# Fitting a nanobody to ScpB

A helical tryptophan, surrounded by acidic side chains, marks this site on ScpB, a chromosome segregation protein from Pseudomonadota. The binder is a 113-residue nanobody. Every structure and binding effect here is computed, not measured.

Target: MAKDRPAAQLDRELPDLPPELRWREWMRRIEAVLFASASPVPRDDLARVVGQGASVDLLVEDLAADLEGRAFEIAQVAGGWMFRTRATYAPAIRAAADVGDQLLDLSEFDVAVLAAIAYHQPITRDGLKDIFGKEISRDLIGRLHARGLIGTGPRSPRRGAPYTFVTTEQFLVAFGLESLRDLPDREQLVDAGVMGVPDQVVCSQQA

Starting nanobody: QVQLQESGGGLVQAGGSLRLSCAASGNTFSKYVYGWYRQAPGKEREFVAAIGTSGSTNYADSVKGRFTISRDNAKNTVYLQMNSLKPEDTAVYYCASLRNGYWGQGTQVTVSS

Here is the predicted structure of the unmutated complex.
Amino acid sequence: MAKDRPAAQLDRELPDLPPELRWREWMRRIEAVLFASASPVPRDDLARVVGQGASVDLLVEDLAADLEGRAFEIAQVAGGWMFRTRATYAPAIRAAADVGDQLLDLSEFDVAVLAAIAYHQPITRDGLKDIFGKEISRDLIGRLHARGLIGTGPRSPRRGAPYTFVTTEQFLVAFGLESLRDLPDREQLVDAGVMGVPDQVVCSQQA
Amino acid sequence: QVQLQESGGGLVQAGGSLRLSCAASGNTFSKYVYGWYRQAPGKEREFVAAIGTSGSTNYADSVKGRFTISRDNAKNTVYLQMNSLKPEDTAVYYCASLRNGYWGQGTQVTVSS
């Protein structure tokens, strides 16, 4: 809880540093914020910790160049930036955690349903039934929801006002997508969900 | 290591144009963000413009619309095209790669009224 006095505002402009040192300090601030975050950090959030005229995009470019050869990189996903381990090291991470397929634990059919939601959202369970020719179980929807991959969208205007489903920010993170416009075709998305993209691990959050 | 050398400064009348060049030596030019900074007499060095590895740019408000930064990775060179120059643009102009602390020696630009 805050005390009676307002907290000191962050010194964004760094007037006590020589101008030539400010860029590296702003880079370090961005690095710290990305390291502390479990979610992609939007440009506006990063802008709050650097000088008002500084380009977040250019600071991130220089920071990303510093990470060449490291086990992790900066990814631009879900409209923001985050640290992510390089895919090359996924087997080592799994071995250290003593788990096989750790992130999604979803069947091929589960991922196919997730893809249908991504392409047709907002969509109801009846809408999904129409696509697949069979009823989609509550347990399957529950698994997708529990992993944070889908959420509730606007209620349908149809009789009974059934809930619709939409994908979440976490869906974009899990599949390494900047936005829904970057969705590959359904077969490619299913393959990515089963084989590759979930093996990358967000490296940062210590909460 | 990268060494930076500016050229193209000089005396010009208000309203005129100059093009500054910054030649970089070293094998890693294409990896870096480069910028132009300037220092007028009695003032702190200030940001003018920067250009990223993908060609993204950023400009100080005081020069937007008048100055254009560009780069030629084949020639390891960064440029600053300065149009519609004003006396307040008079300064020593420095090229920099600030991530690594590399600076040029500077080139004088003087704009007469």

Numbering is sequential along each chain, without an antibody scheme. Each mutant carries swaps in the nanobody and is compared with the template, the best design so far.

## 1. Gly52Pro

Problem: What does Gly52Pro do in CDR2?

Solution: Predicted affinity is far lower. Gly52 only grazes the target's Leu58 and Glu61, yet the mutant has no reliable pose. The loop may need glycine's flexibility or small size.

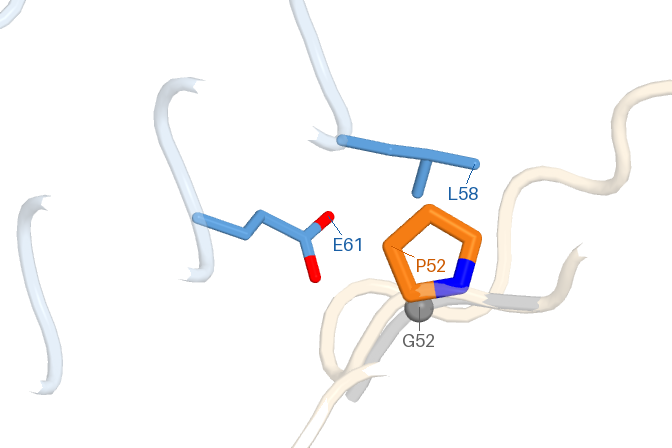
Gly52Pro overlaid on the template's pose near target Leu58 and Glu61, with the old residue gray, the new one orange and the target's blue. Throughout, dashed lines are the polar contacts of just the one model drawn; a bond that most other predictions lack is treated as absent in the text.

## 2. Val33Tyr + Asn58Tyr

Problem: How does Val33Tyr + Asn58Tyr fare?

Solution: Much lower affinity is predicted, with no convincing placement. In the template, CDR1's Val33 rests against target Leu58 and Asp62, its backbone hydrogen-bonding to Asp62. CDR2's Asn58 hydrogen-bonds to the target's Gly53 backbone and touches Ser55. Either bulky ring could be responsible.

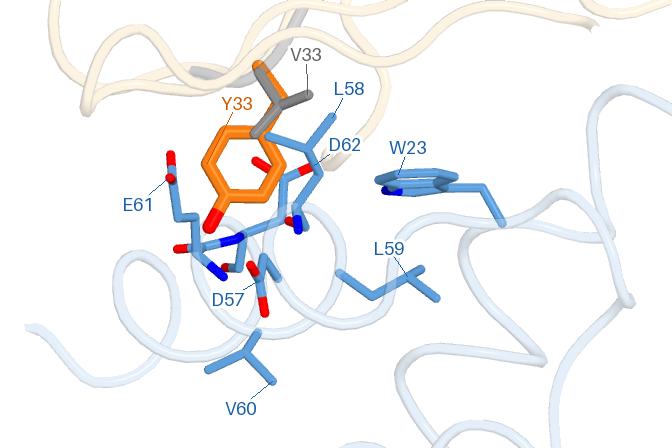
Val33Tyr overlaid on the template's pose, near target Trp23, Leu58 and Asp62.

## 3. Gly52Pro + Ser56Ile

Problem: What follows from Gly52Pro + Ser56Ile?

Solution: The mutant has far lower predicted affinity and no dependable pose. Both original CDR2 residues brush target Leu58 and Glu61. Proline alone is already this damaging, so we learn little about isoleucine.

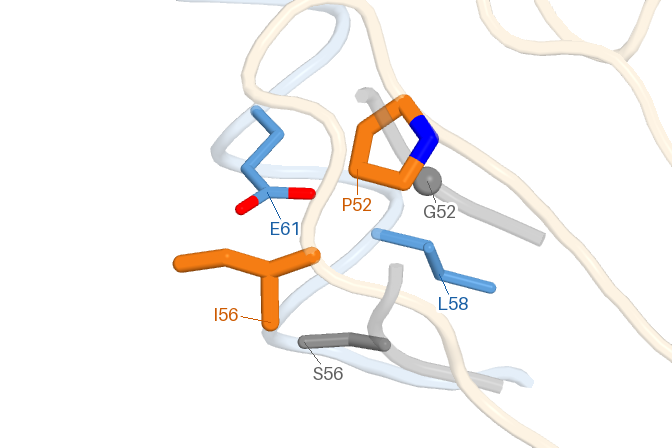
Gly52Pro + Ser56Ile beside target Leu58 and Glu61.

## 4. Leu98Tyr

Problem: How does Leu98Tyr affect CDR3's fit?

Solution: Predicted affinity is lower. Both side chains lie against the target's Trp23, so the contacts do not explain the loss. Leucine may simply fit the indole ring better than a larger, stiffer tyrosine.

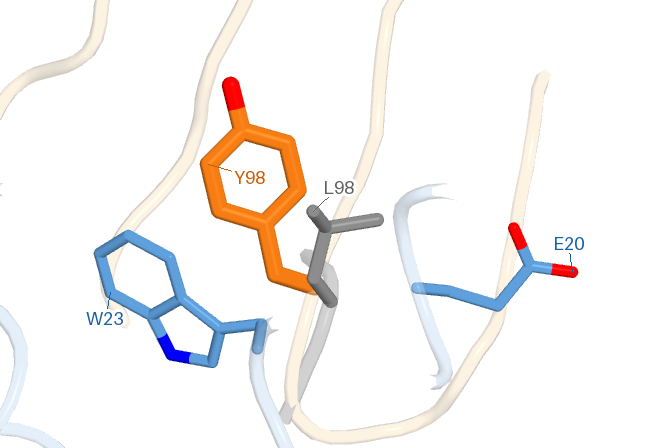
Leu98Tyr with target Glu20 and Trp23.

## 5. Lys31Tyr + Gly52Tyr

Problem: What happens with Lys31Tyr + Gly52Tyr?

Solution: Affinity is predicted to be far lower, and the pose becomes uncertain. CDR1 gives up the charge behind Lys31's salt bridge to target Glu68, while a ring replaces glycine beside target Leu58 and Glu61. The two effects cannot be separated.

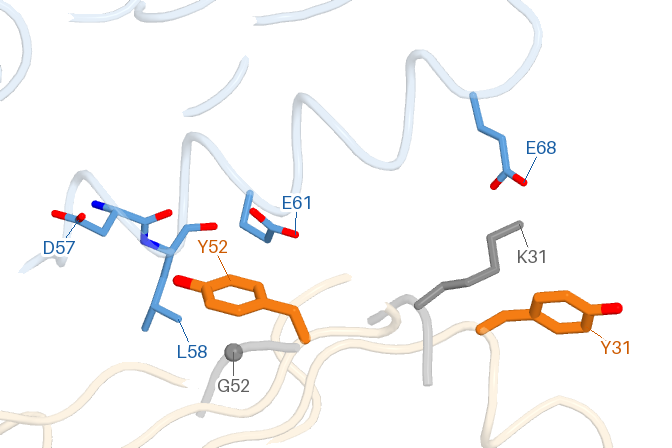
Lys31Tyr + Gly52Tyr with target Asp57, Leu58, Glu61 and Glu68.

## 6. Ser54Gln

Problem: Does Ser54Gln change predicted affinity?

Solution: It stays about level. CDR2's Ser54 hydrogen-bonds to target Glu61, which glutamine only skims, so that bond seems to add little. The template keeps serine.

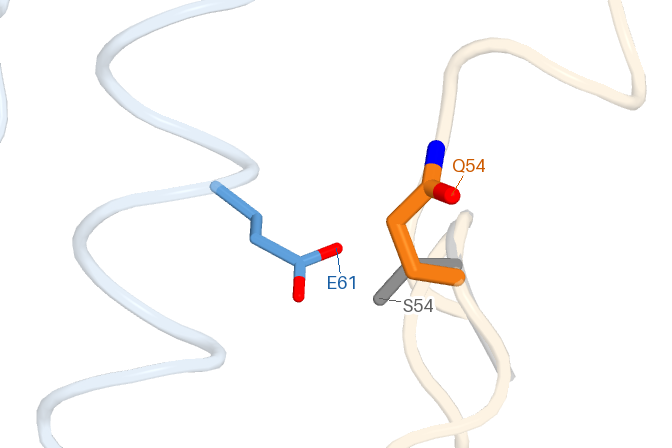
Ser54Gln next to target Glu61.

## 7. Ser56Asp + Asn58Gly

Problem: How does CDR2 respond to Ser56Asp + Asn58Gly?

Solution: Predicted affinity ends up much lower, with no trustworthy pose. Aspartate brings negative charge near target Glu61, and glycine removes the side chain that meets target Gly53 and Ser55. Repulsion, lost contact or both could matter.

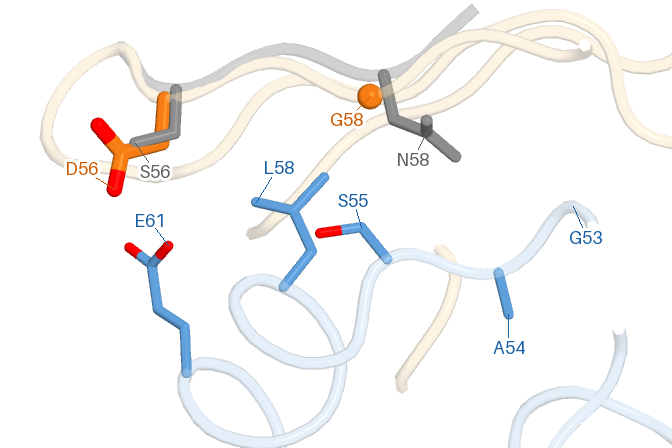
Ser56Asp + Asn58Gly with target Gly53, Ser55, Leu58 and Glu61.

## 8. Val33Tyr + Gly52Arg

Problem: What does Val33Tyr + Gly52Arg bring?

Solution: It brings far lower predicted affinity and no settled pose. Arginine might seem a match for target Glu61, but both swaps add bulk beside target Leu58. Crowding is plausible at either position.

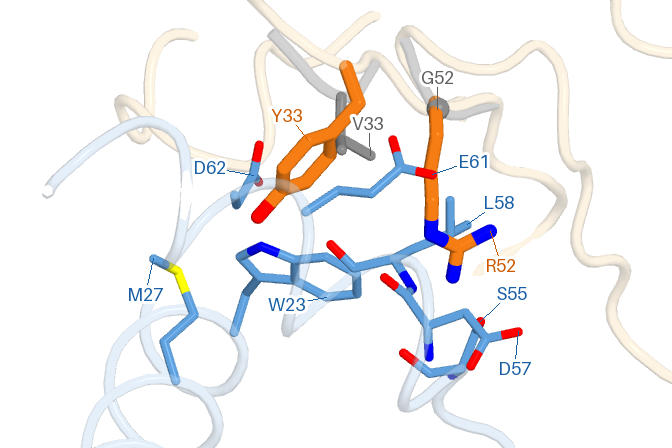
Val33Tyr + Gly52Arg overlaid on the template's pose, near target Trp23, Leu58, Glu61 and Asp62.

## 9. Ser56Gly + Asn100Gly

Problem: What is the effect of Ser56Gly + Asn100Gly?

Solution: Predicted affinity is higher, and this mutant becomes the template. Gly56 still brushes target Leu58 but no longer Glu61. In CDR3, Gly100 grazes target Arg24, whereas asparagine has no steady partner.

The binder's Arg99, already against target Met27, Asp62, Ala65 and Asp66 and salt-bridged to Asp66, now bridges to Asp62 too. The glycines may let the loops settle more closely, though neither can be credited alone.

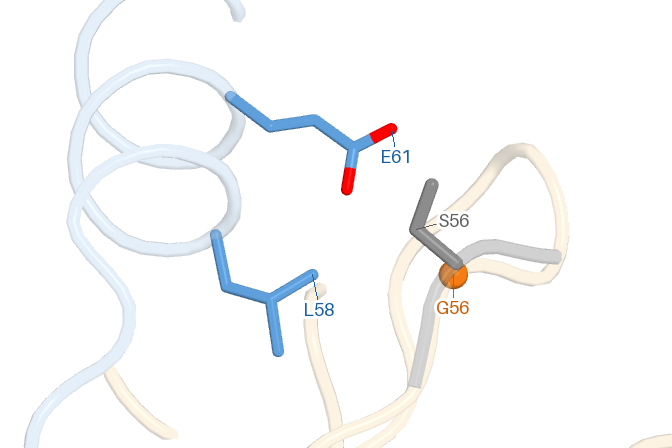
Ser56Gly near target Leu58 and Glu61.

## 10. Leu98Asp

Problem: Where does Leu98Asp leave the design?

Solution: Its predicted affinity is far lower, and it lacks a credible pose. Leucine offers target Trp23 a nonpolar surface. Aspartate is shorter and charged, probably a poor partner for the ring and an unwelcome neighbor for target Asp62.

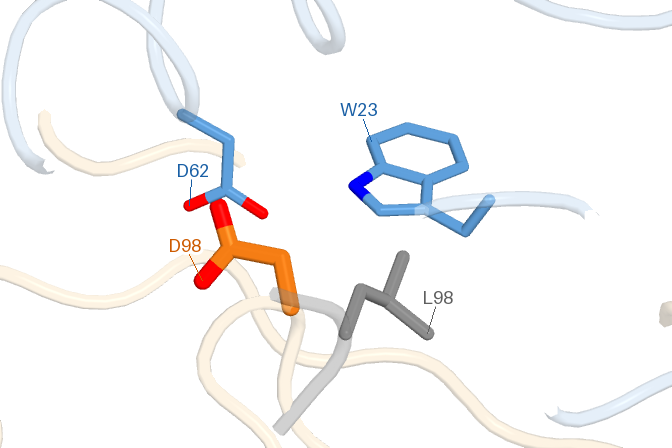
Leu98Asp overlaid on the template's pose, near target Trp23 and Asp62.

## 11. Lys31Ser + Asn58Tyr

Problem: How does Lys31Ser + Asn58Tyr compare?

Solution: Lower affinity is predicted. Ser31 loses the salt bridge to target Glu68 and merely brushes Ala65. Tyr58 rests on target Ser55 and Leu58 but lacks the hydrogen bond to Gly53. Either loss could count. A pose survives here, hinting that Val33Tyr is the more disruptive swap in mutant 2, although the template differs.

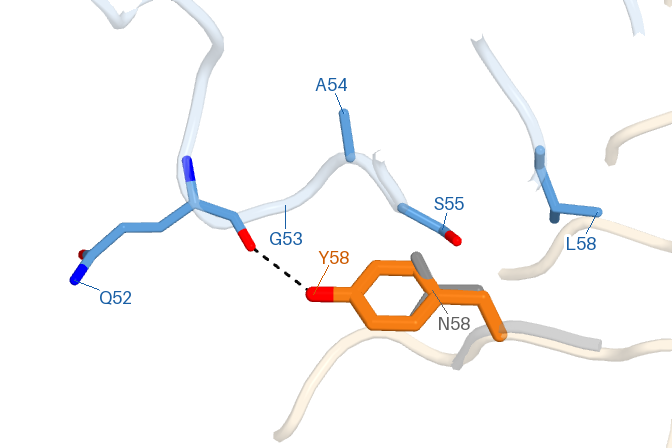
Asn58Tyr with target Gly53, Ser55 and Leu58.

## 12. Asn58Gln

Problem: What does the extra methylene of Asn58Gln do?

Solution: Predicted affinity comes out lower. Glutamine keeps asparagine's contacts, adds a hydrogen bond to the target's Ser55 backbone and touches its Ala54. These gains do not explain the result; perhaps the longer side chain is strained or costlier to hold still.

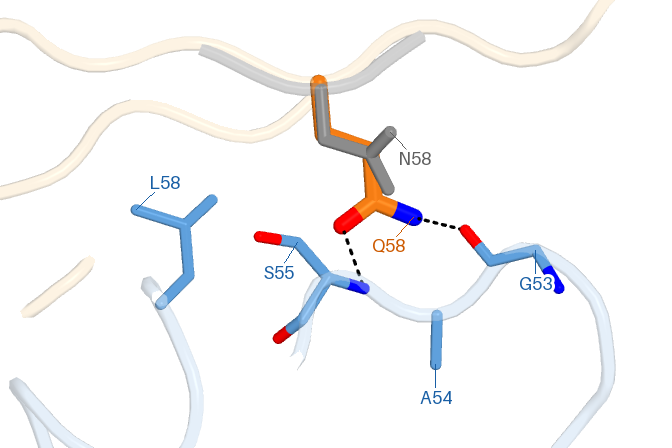
Asn58Gln against target Gly53, Ala54, Ser55 and Leu58.

## 13. Asn58Lys + Leu98Lys

Problem: How does Asn58Lys + Leu98Lys perform?

Solution: The prediction is far lower affinity, without a reliable pose. Although the site is acidic, the replaced residues face uncharged partners: the target's Gly53 and Ser55, and its Trp23. Either lysine may be misplaced.

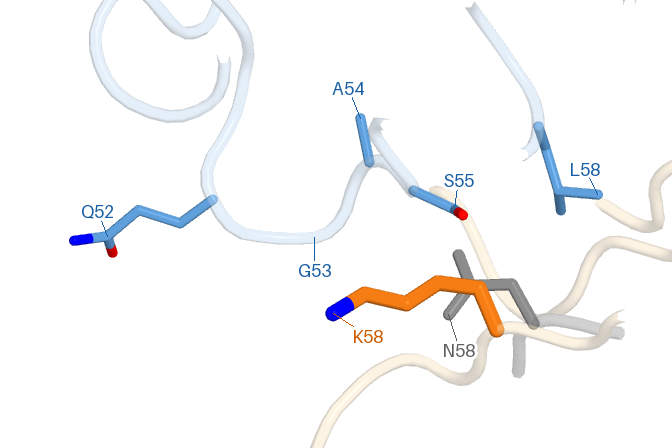
Asn58Lys near target Gly53, Ser55 and Leu58.

## 14. Thr53Ile

Problem: What does Thr53Ile do in CDR2?

Solution: Higher affinity is predicted, making this mutant the template. Threonine hydrogen-bonds to target Glu61 through both backbone and side chain. Isoleucine keeps the backbone bond and lies against the glutamate. Covering its carbon stem appears to be worth more than a hydroxyl bond that must compete with water.

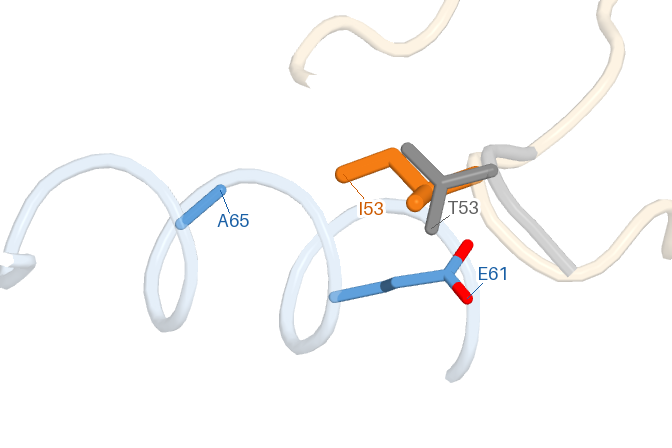
Thr53Ile with target Glu61 and Ala65.

## 15. Ile53Leu

Problem: Does the shift in branching with Ile53Leu matter?

Solution: Predicted affinity is essentially unchanged, so isoleucine stays. Leucine keeps the backbone bond and packing with target Glu61, suggesting that nonpolar bulk matters more than exact shape. Elsewhere, framework Arg45 loses contact with target Pro19.

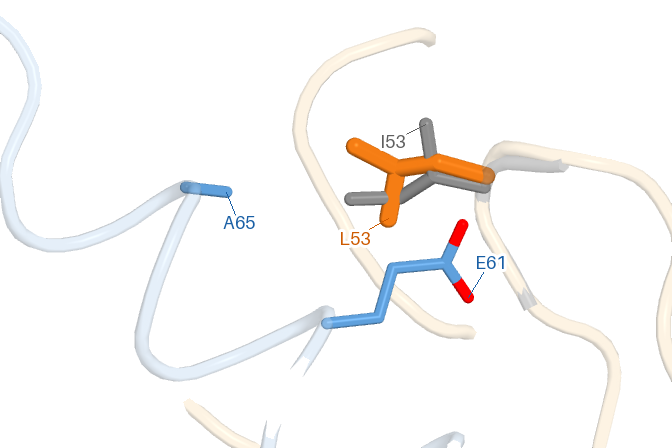
Ile53Leu with target Glu61 and Ala65.

## The resulting design

Mutant 14 is the best overall, carrying Thr53Ile + Ser56Gly + Asn100Gly. Its predicted affinity is far higher than the starting nanobody's, and its interface is modelled with confidence.

Final nanobody: QVQLQESGGGLVQAGGSLRLSCAASGNTFSKYVYGWYRQAPGKEREFVAAIGISGGTNYADSVKGRFTISRDNAKNTVYLQMNSLKPEDTAVYYCASLRGGYWGQGTQVTVSS

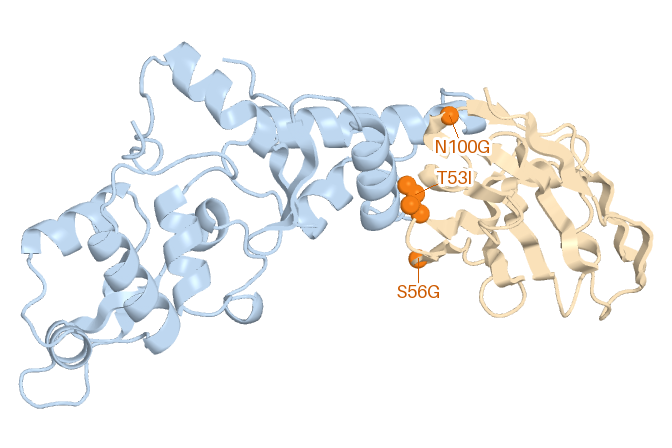
The final complex, with the target pale blue, the binder pale orange and changed side chains as orange spheres.

## What this target wants

The predictions favor compact nonpolar side chains against target Trp23, supplied by the binder's Leu98 and Val33. They also favor positive charges that meet specific acids: Arg99 with target Asp62 and Asp66, and Lys31 with target Glu68, though neither is tested alone.

In CDR2, they favor isoleucine or leucine at 53 against target Glu61, glycine at 52, and asparagine at 58 for the target's Gly53 backbone. Position 54 accepts serine or glutamine, and glycines at 56 and 100 help as a pair. The framework contributes too, untested by any swap: Glu44 bridges to target Arg22, Glu44 and Arg45 touch target Pro19, and Trp103 rests on target Glu20.

The predictions argue against proline at binder position 52, aspartate or tyrosine at 98, and glutamine at 58. Bulk at 33 or 52 and lysine at 58 or 98 are also suspect, though seen only in paired swaps.